Target, DUF4412 domain-containing protein from Alistipes indistinctus: MALIGYQRKSERKNGGIRTVGLTEASNIASIEYSKDDRAFFEITLVNGQKFTKYEFREDEAEYKETISLSNHSPIVTHELTFMLDKMGYEASASVESMLNTTLGGLVALVRTTNDEIFLVGYSLPFEKERPLRIASVTATTGKQLRDETTETITLRSIDTNMALPFVGDIDALF
Starting binder, the first reference: SNEYIFEFPVNKGYSEAQKEFFELFLEATEEIKKEMKEEDEDFDEDKDVEAIMEKTPKKVIFTITVN

The predicted pose of the binder on its target:
């Protein structure tokens, strides 16, 4: 067993999440995959629909995959967690719009601080049938909503595959 | 029950690290199953082993639990 891991030749900064784009799964007309690049390269949206952009400072968003092997085949749980700004009103409107859309589920484009982009809530075997849904919404204060409110949202999907990269033009999708 | 916990920093890009650590996770899980089966022929790897890999852009953790 070779669990003493590989050593890095050079230092790199740890990745975080810089940008999340969200859209309803029903807004996806098609997503094209390149077998050679092992990446998605084009997303076509219905009727001029767009992804909604959310930008984050360091530590305001996190992405986690949990792969479980206890059932003969992998089960992959995708969790995207982010905090919305304490100024309240804009964050509350954004959360409410997500709650209103969760019945059909969401697809996310996640851009790391290293400028890697990957697609969550869409996979090759299931396409848009296993989208992200709101798993929790937590506010930091229940009684004083003026200045100190931070809403933390966790979106979750369950699939058999880890997220794949997107190599197209994410900025064109906003 | 025993827990085998392995934690690694991610110093590569997220997508590049994904394949490397998943292959290592599979190898570690199979090695632990092999050792347990050698110790107990009634060992049922489907019921007695839970293997979980957590991956973020910053780190990877394997948790392999043997009941």
């Amino acid at each position: 067993m070779a669990l003493i891991g590989y050593q890095r030749k050079s230092e790199r900064k740890n990745g975080g999440i810089r940008t999340v784009g969200l859209t309803e799964a029903s807004n996806i007309a098609s997503i094209e995959y390149s077998k050679d690049d092992r990446a998605f390269f084009e997303i076509t949206l219905v009727n001029g629909q767009k992804f909604t952009k959310y930008e984050f400072r360091e530590d305001e968003a996190e992405y986690k995959e949990t792969i479980s092997l206890s059932n003969h085949s992998p089960i992959v749980t995708h969790e995207l967690t982010f905090m919305l700004d304490k100024m309240g009103y804009e964050a509350s409107a954004s959360v409410e719009s997500m709650l209103n859309t969760t019945l059909g589920g969401l697809v996310a484009l996640v851009r790391t601080t290293n400028d890697e982009i990957f697609l969550v809530g869409y996979s090759l075997p299931f396409e848009k049938e296993r989208p992200l849904r709101i798993a929790s919404v937590t506010a930091t204060t229940g009684k004083q909503l003026r200045d100190e409110t931070t809403e933390t949202i966790t979106l979750r999907s369950i699939d058999t595959n880890m997220a794949l990269p997107f190599v197209g033009d994410i900025d064109a999708l906003f | 029950s025993n827990e085998y916990i392995f934690e690694f920093p991610v110093n590569k890009g997220y997508s590049e690290a994904q394949k490397e650590f998943f292959e290592l996770f599979l190898e570690a899980t199979e090695e632990i199953k092999k050792e347990m089966k050698e110790e107990d022929e009634d060992f049922d790897e489907d019921k007695d082993v839970e293997a979980i890999m957590e991956k973020t852009p910053k780190k990877v953790i394997f948790t392999i639990t043997v009941n």
Every structure and every binding outcome here is computed from modelled complexes of the two proteins; none has been measured.

Variant 1: Phe6Asp, Ser15Ala and Leu26Phe

Q: True or false: making Phe6Asp, Ser15Ala and Leu26Phe together would cost the binder some of its binding to the target.

A: True; a large loss of binding is predicted, and the starting binder stays the reference. Phe6, on the binder's first strand, rests against the target's Leu3. On the first helix, Ser15 lies lightly near the target's Glu116 and Pro165, while Leu26 covers the target's Leu69. The model offers no trustworthy placement for the new side chains. A charged aspartate is probably a poor partner for oily Leu3, but with three changes made at once, the blame can't be assigned.

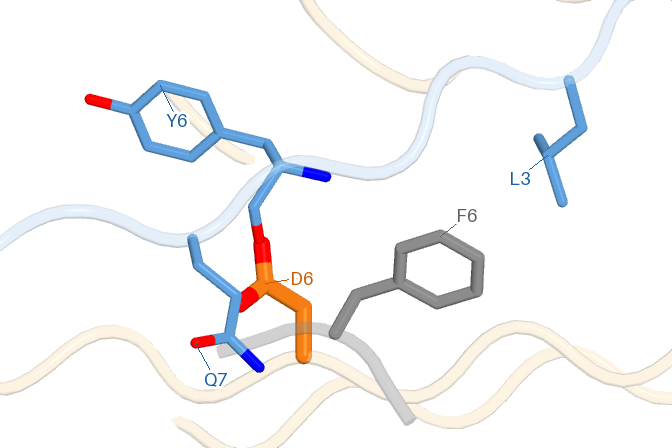
Close-up of Phe6Asp near the target's Leu3, Tyr6 and Gln7, with the old side chain in gray, the new one in orange and the target's residues in blue. Dashes in these pictures mark polar contacts in a single prediction; only those that persist from model to model count as bonds in the text.

Variant 2: Glu31Asp

Q: Would Glu31Asp likely compromise the hold of the binder on the target?

A: Unlikely; the predicted hold stays about the same, and the reference is unchanged. Glu31, on the first helix, lies against the target's Met1. Aspartate carries the same negative charge on a shorter side chain, and in the model it no longer keeps a lasting contact with the target. Since losing this contact changes so little, it probably contributes little to the predicted binding.

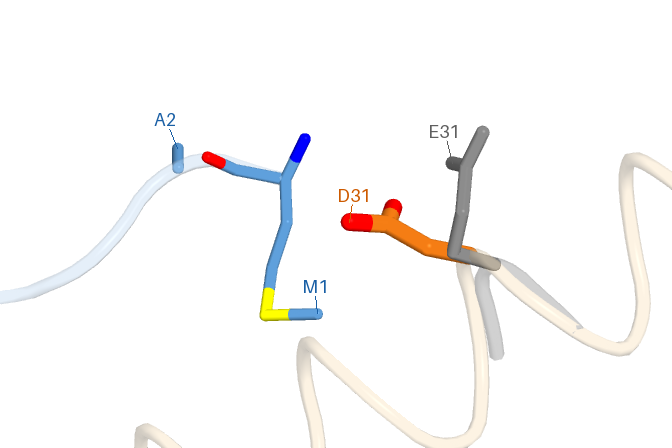
Close-up of Glu31Asp beside the target's Met1 and Ala2.

Variant 3: Ser15Glu

Q: Assess whether Ser15Glu damages binding to the target.

A: It does; binding is predicted to suffer, so Ser15 stays in the reference. This helix position makes only light contact with the target's Glu116 and Pro165. The glutamate can't be placed with confidence, so its new contacts are unknown. A likely reason is charge: the change brings a negative side chain towards Glu116, which is negative too.

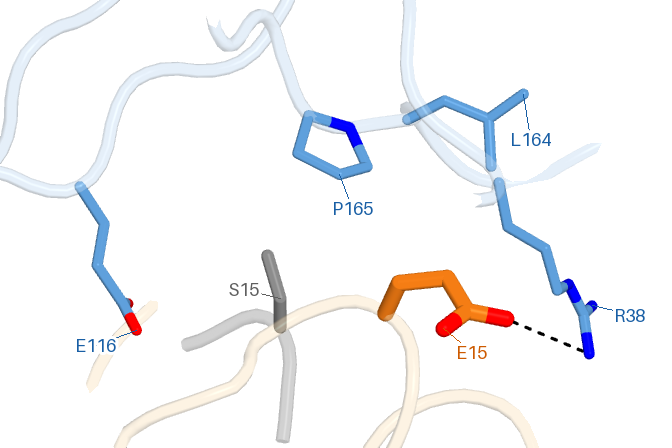
Close-up of Ser15Glu with the target's Arg38, Glu116, Leu164 and Pro165.

Variant 4: Ser15Leu

Q: Is binding better after Ser15Leu, or not?

A: Better, yes, by prediction. Leu15 is carried forward into a new reference. Where serine made only light contact, leucine packs against the target's Glu116, Phe118 and Pro165, and the binder's backbone at this position now hydrogen-bonds to Glu116. There are losses elsewhere: Leu26 no longer covers the target's Leu69, and Lys55 gives up its salt bridge with the target's Glu65. The gain probably comes from setting a larger, nonpolar side chain against Phe118 and Pro165.

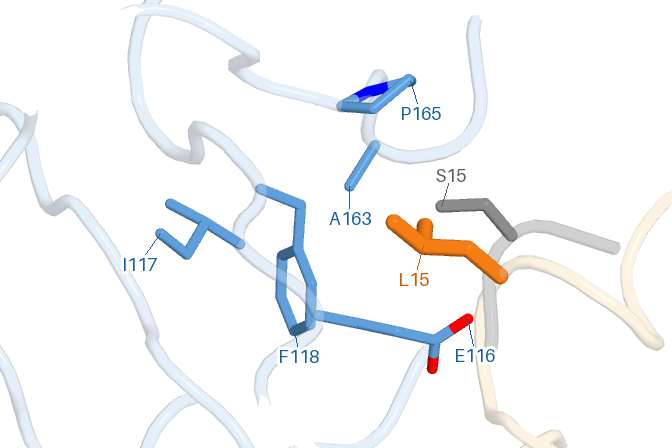
Close-up of Ser15Leu with the target's Glu116, Ile117, Phe118, Ala163 and Pro165.

Variant 5: Pro57Leu

Q: True or false: Pro57Leu would cost the binder some of its binding to the target.

A: True; the predicted loss is large, and the reference keeps Pro57. This proline sits in the loop after the binder's second strand, against the target's Gly15. The model can't place the leucine reliably. Both side chains are nonpolar, so polarity offers no ready explanation, and the contacts don't supply one.

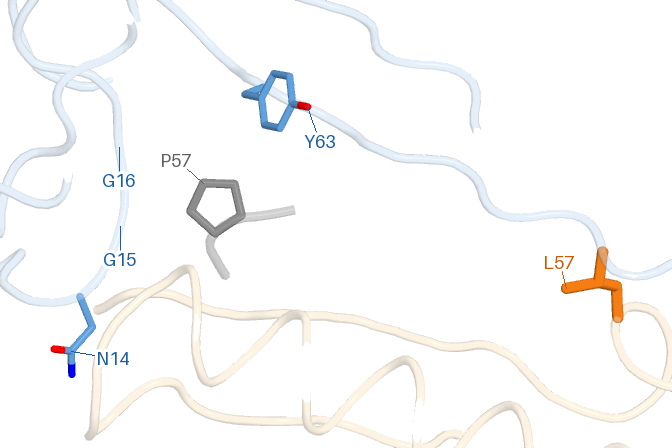
Close-up of Pro57Leu, laid onto the earlier design's pose, with the target's Asn14, Gly15, Gly16 and Tyr63.

Variant 6: Lys55Met

Q: Would Lys55Met likely compromise the hold of the binder on the target?

A: Yes, likely compromising it badly, according to the prediction; Lys55 stays. On the second strand, Lys55 pairs backbone to backbone with the target's Glu65. Methionine removes a positive charge close to that negative residue, yet the pairing itself belongs to the backbone, not the side chain. With no dependable pose for the variant, the contacts leave the size of the drop unexplained.

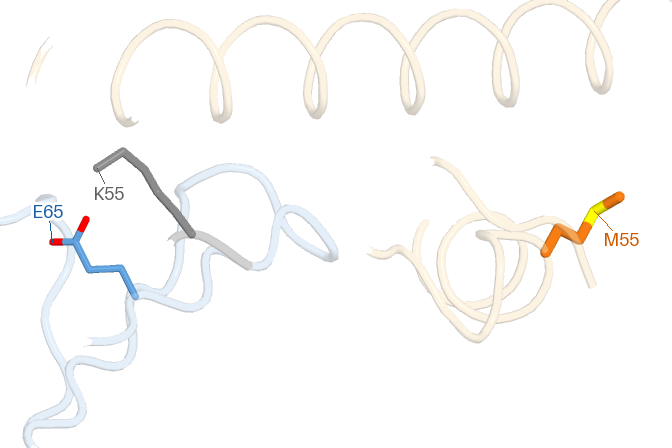
Close-up of Lys55Met, laid onto the earlier design's pose, with the target's Glu65.

Variant 7: Thr56Glu

Q: Assess whether Thr56Glu damages binding to the target.

A: It does; binding is predicted to suffer heavily, and the reference keeps Thr56. This residue, just past the second strand, packs against the target's Lys64. On charge alone, a glutamate beside a lysine looks promising, but the model finds no reliable position for it. The contacts don't explain the result, which is a reminder that a matching charge nearby is no guarantee of a salt bridge.

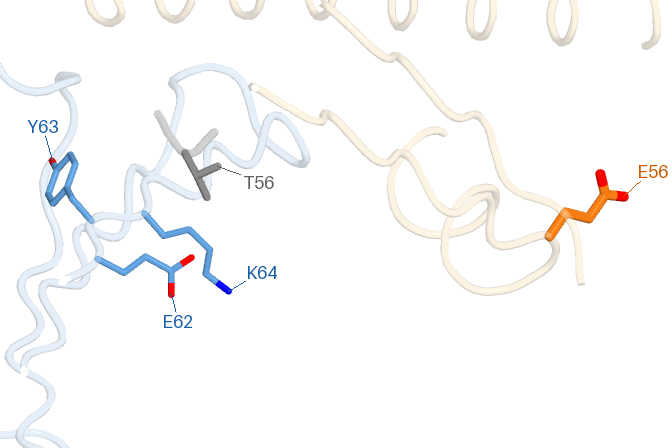
Close-up of Thr56Glu, laid onto the earlier design's pose, with the target's Glu62, Tyr63 and Lys64.

Variant 8: Asp46Glu

Q: Is binding better after Asp46Glu, or not?

A: Not. It's predicted to be much worse, and Asp46 remains. This loop residue only grazes the target's Ser70 and His72. Glutamate keeps the negative charge and is merely longer, and its placement in the model is uncertain. Nothing in the contacts accounts for so large a drop from so mild a change.

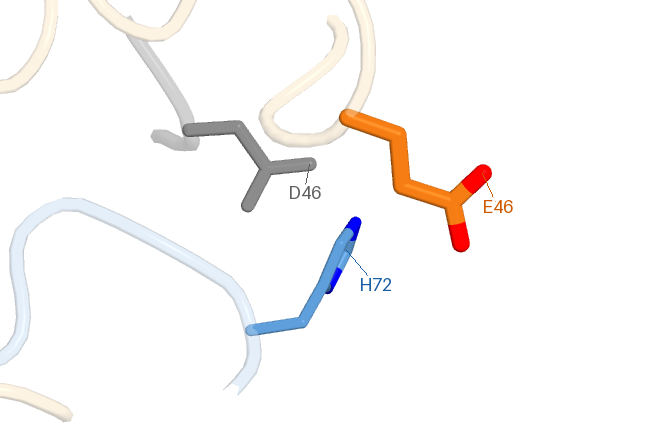
Close-up of Asp46Glu, laid onto the earlier design's pose, with the target's His72.

Variant 9: Lys19Glu

Q: True or false: Lys19Glu would cost the binder some of its binding to the target.

A: False; binding is predicted to gain, and by a large margin. Glu19 joins Leu15 in the new reference. Lys19, on the first helix, had no lasting contact with the target. The glutamate forms a salt bridge with the target's Arg38. Elsewhere, Leu26 again covers the target's Leu69 and Lys55 packs on Glu65, though the binder's Glu16 now sits near the target's Glu116, a like charge. Swapping a positive side chain for a negative one opposite Arg38 is the likely source of the gain.

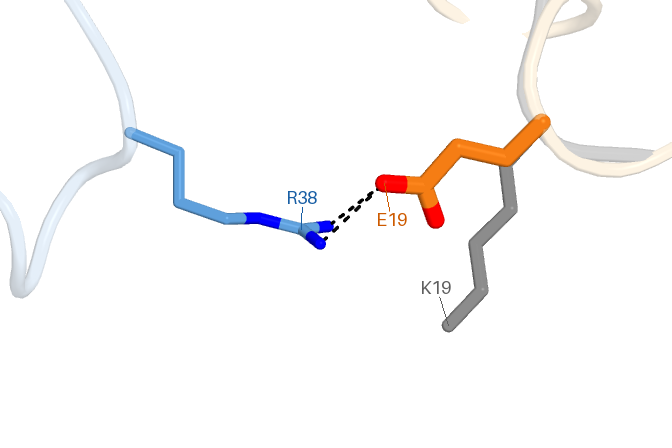
Close-up of Lys19Glu with the target's Arg38.

Variant 10: Tyr14Phe, Glu16Asp and Leu26Phe

Q: Would Tyr14Phe, Glu16Asp and Leu26Phe together likely compromise the hold of the binder on the target?

A: Yes, likely compromising it severely, by prediction; none of the three is kept. All sit on the first helix. Phe14 still packs on the target's Tyr63 and Phe118 but loses the hydrogen bond to Glu65, as expected of a side chain without a hydroxyl. Asp16 loses its backbone hydrogen bond to the target's Glu116, and Phe26 touches Leu69 only lightly. Binder residues Ala51 and Lys55 also lose packing. The variant doesn't show how much each change contributes.

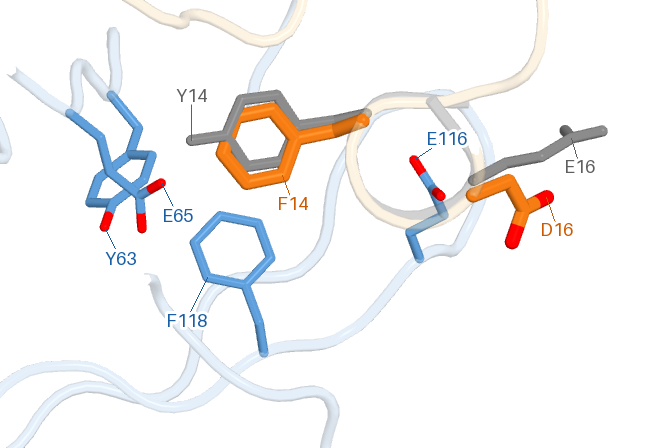
Close-up of Tyr14Phe and Glu16Asp with the target's Tyr63, Glu65, Glu116 and Phe118.

Variant 11: Leu15Tyr, Glu16Lys and Glu19Tyr

Q: Assess whether Leu15Tyr, Glu16Lys and Glu19Tyr together damage binding to the target.

A: They do; binding is predicted to suffer greatly, and the reference stands. In it, Leu15 packs on the target's Glu116, Phe118 and Pro165, Glu16 hydrogen-bonds through its backbone to Glu116, and Glu19 holds Arg38 by a salt bridge. None of the replacements has a dependable placement. An uncharged tyrosine at position 19 can't make that salt bridge, which may be part of the loss, but the three changes can't be told apart.

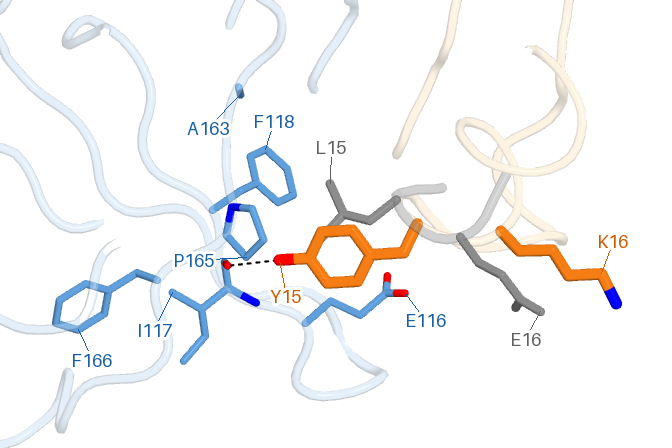
Close-up of Leu15Tyr and Glu16Lys with the target's Glu116, Ile117, Phe118, Ala163, Pro165 and Phe166.

Variant 12: Pro57Leu, on the newer reference

Q: Is binding better after Pro57Leu, now that Glu19 is in place, or not?

A: Not. It's predicted to be much worse, as it was before Glu19 arrived, and Pro57 stays. The proline still rests on the target's Gly15, and the leucine again has no pose worth trusting. The new salt bridge at position 19 doesn't rescue this change, and the contacts still don't say why it fails.

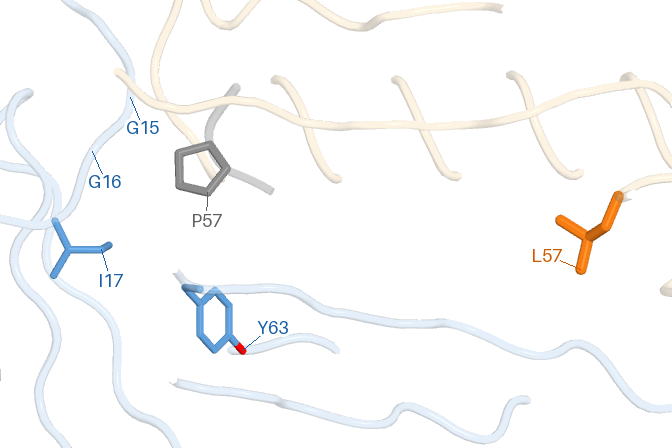
Close-up of Pro57Leu, laid onto the earlier design's pose, with the target's Gly15, Gly16, Ile17 and Tyr63.

Variant 13: Glu16Asp

Q: True or false: Glu16Asp would cost the binder some of its binding to the target.

A: True; a loss of binding is predicted, and Glu16 is retained. Here the change stands alone. Aspartate keeps both the backbone hydrogen bond to the target's Glu116 and the nearness of like charges. What disappears is at a distance: the binder's Lys55 stops packing on the target's Ile67 and Met162. The shorter side chain may shift the fit slightly, but the contacts at position 16 itself don't explain the loss.

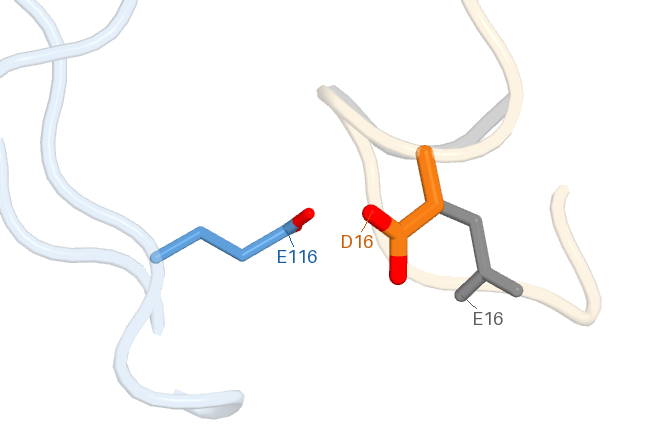
Close-up of Glu16Asp with the target's Glu116.

Variant 14: Asn2Gln

Q: Would Asn2Gln likely compromise the hold of the binder on the target?

A: Yes, likely compromising it strongly, in the prediction; Asn2 stays. This residue, on the first strand, has no lasting contact with the target. Glutamine is equally polar and uncharged, only longer, and the model can't settle its position. The contacts give no reason for the drop.

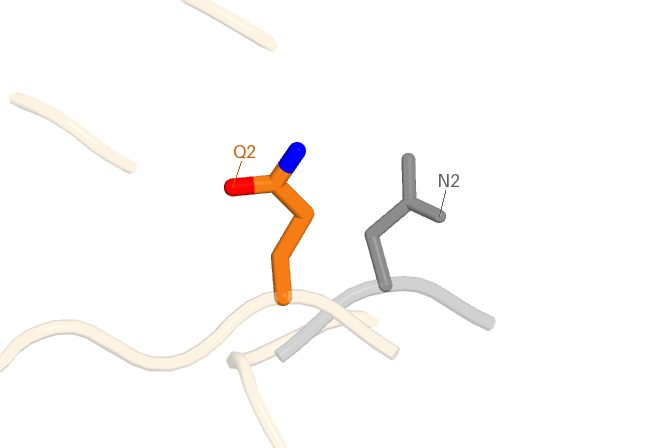
Close-up of Asn2Gln, laid onto the earlier design's pose, with no target residue close enough to be drawn.

Variant 15: Leu15Met, Gln18Lys and Lys55Gln

Q: Assess whether Leu15Met, Gln18Lys and Lys55Gln together damage binding to the target.

A: They do; binding is predicted to suffer greatly, and none is kept. Yet much looks sound. Met15 keeps leucine's contacts and adds the target's Leu164. Lys18 gains a salt bridge with the target's Glu65 while keeping its hold on Met162 and Ala163. Gln55, however, retains only the backbone pairing with Glu65: being neutral, it can't form the salt bridge Lys55 had, and its packing goes too. Tyr14 also loses its hydrogen bond to Glu65. Which change does the harm remains open.

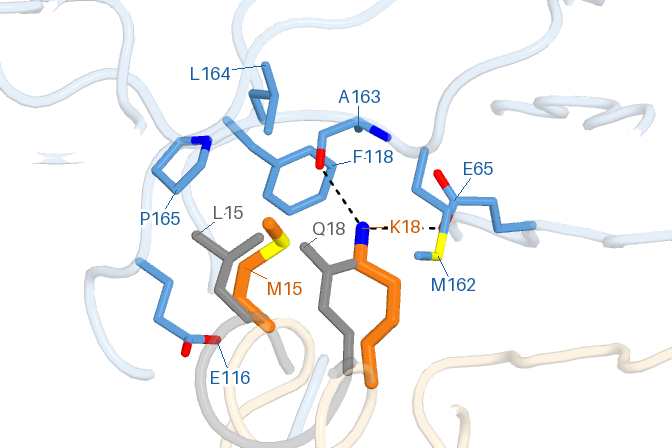
Close-up of Leu15Met and Gln18Lys with the target's Glu65, Glu116, Phe118, Met162, Ala163, Leu164 and Pro165.

Variant 16: Ile52Thr

Q: Is binding better after Ile52Thr, or not?

A: Not better; it's predicted to be about unchanged, and the reference keeps Ile52. On the second strand, isoleucine only brushes the target's Thr66, Ile67 and Ser68, whereas threonine packs on Ser68. The binder's Glu54 gains contact with the target's Lys64, but Gln18 loses its hydrogen bond to the backbone of Ala163, and Phe22 comes away from Met162. These gains and losses probably offset one another.

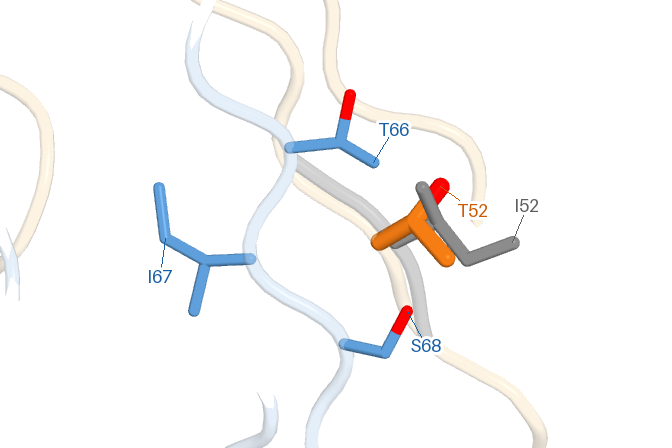
Close-up of Ile52Thr with the target's Thr66, Ile67 and Ser68.

Variant 17: Ile52Thr, Lys55Met and Pro57Leu

Q: True or false: making Ile52Thr, Lys55Met and Pro57Leu together would cost the binder some of its binding to the target.

A: False; binding is predicted to improve, and all three changes are carried forward. Thr52 again packs on the target's Ser68. Met55 keeps its backbone pairing with Glu65 but gives up the salt bridge and packing of Lys55. Leu57 now has a confident position, against the target's Gly16, Ile17, Tyr63 and Thr112, and Gln18 gains a hydrogen bond to Glu65. Leucine's larger nonpolar side chain may help here. Still, Pro57Leu fell badly both times it was tried alone, as did Lys55Met on an earlier reference, so the gain belongs to the combination.

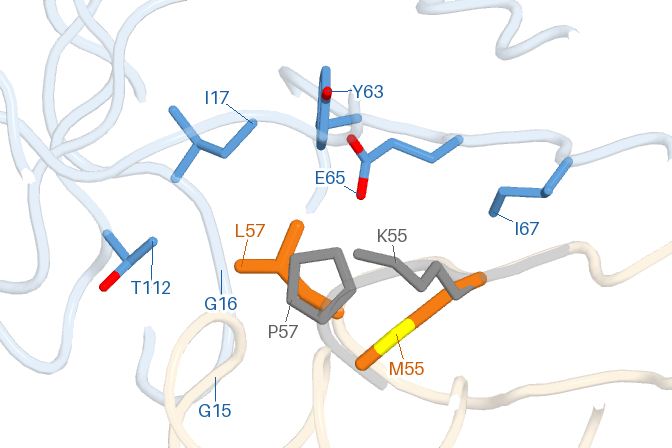
Close-up of Pro57Leu and Lys55Met with the target's Gly15, Gly16, Ile17, Tyr63, Glu65, Ile67 and Thr112.

What this target wants from a binder

The best design overall is this last reference, with Ser15Leu, Lys19Glu, Ile52Thr, Lys55Met and Pro57Leu, and its predicted binding is far better than the starting binder's.
Final binder: SNEYIFEFPVNKGYLEAQEEFFELFLEATEEIKKEMKEEDEDFDEDKDVEATMEMTLKKVIFTITVN

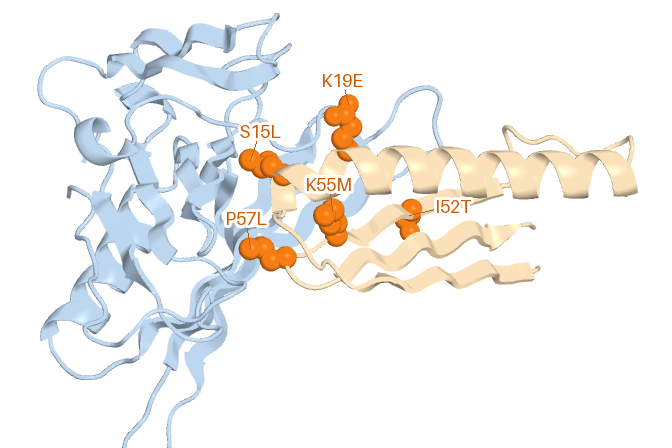
The whole final complex, with the target in pale blue, the binder in pale orange and the side chains that differ from the start as orange spheres.

On the first helix, the predictions favor a nonpolar leucine at position 15, against the target's Phe118 and Pro165, and a negative glutamate at position 19, facing Arg38. Each of these gained on its own. Position 15 should avoid a negative charge, given Glu116 nearby. Glutamate is also favored at position 16, where aspartate alone lost ground. Tyr14, Gln18, Phe22 and Phe25 complete this face, reaching Glu65, Met162 and Leu69; keeping them is the cautious choice, though no variant tests any of them alone.

On the second strand, residues 51, 53 and 55 pair through their backbones with the target's Leu69, Ile67 and Glu65, so this edge should stay free to pair. Position 52 accepts isoleucine or threonine about equally. Leucine at 57 and methionine at 55 are favored only together, alongside Thr52; either one alone was predicted to do serious harm in the references where it was tried. Lys58, with its salt bridge to the target's Asp59, is worth leaving in place.

Finally, the predictions advise against glutamate at 56, despite the neighboring Lys64, and against even mild changes at Asn2 and Asp46, for reasons the contacts don't reveal. An aspartate at position 6 is best avoided too, though it was only tried in company.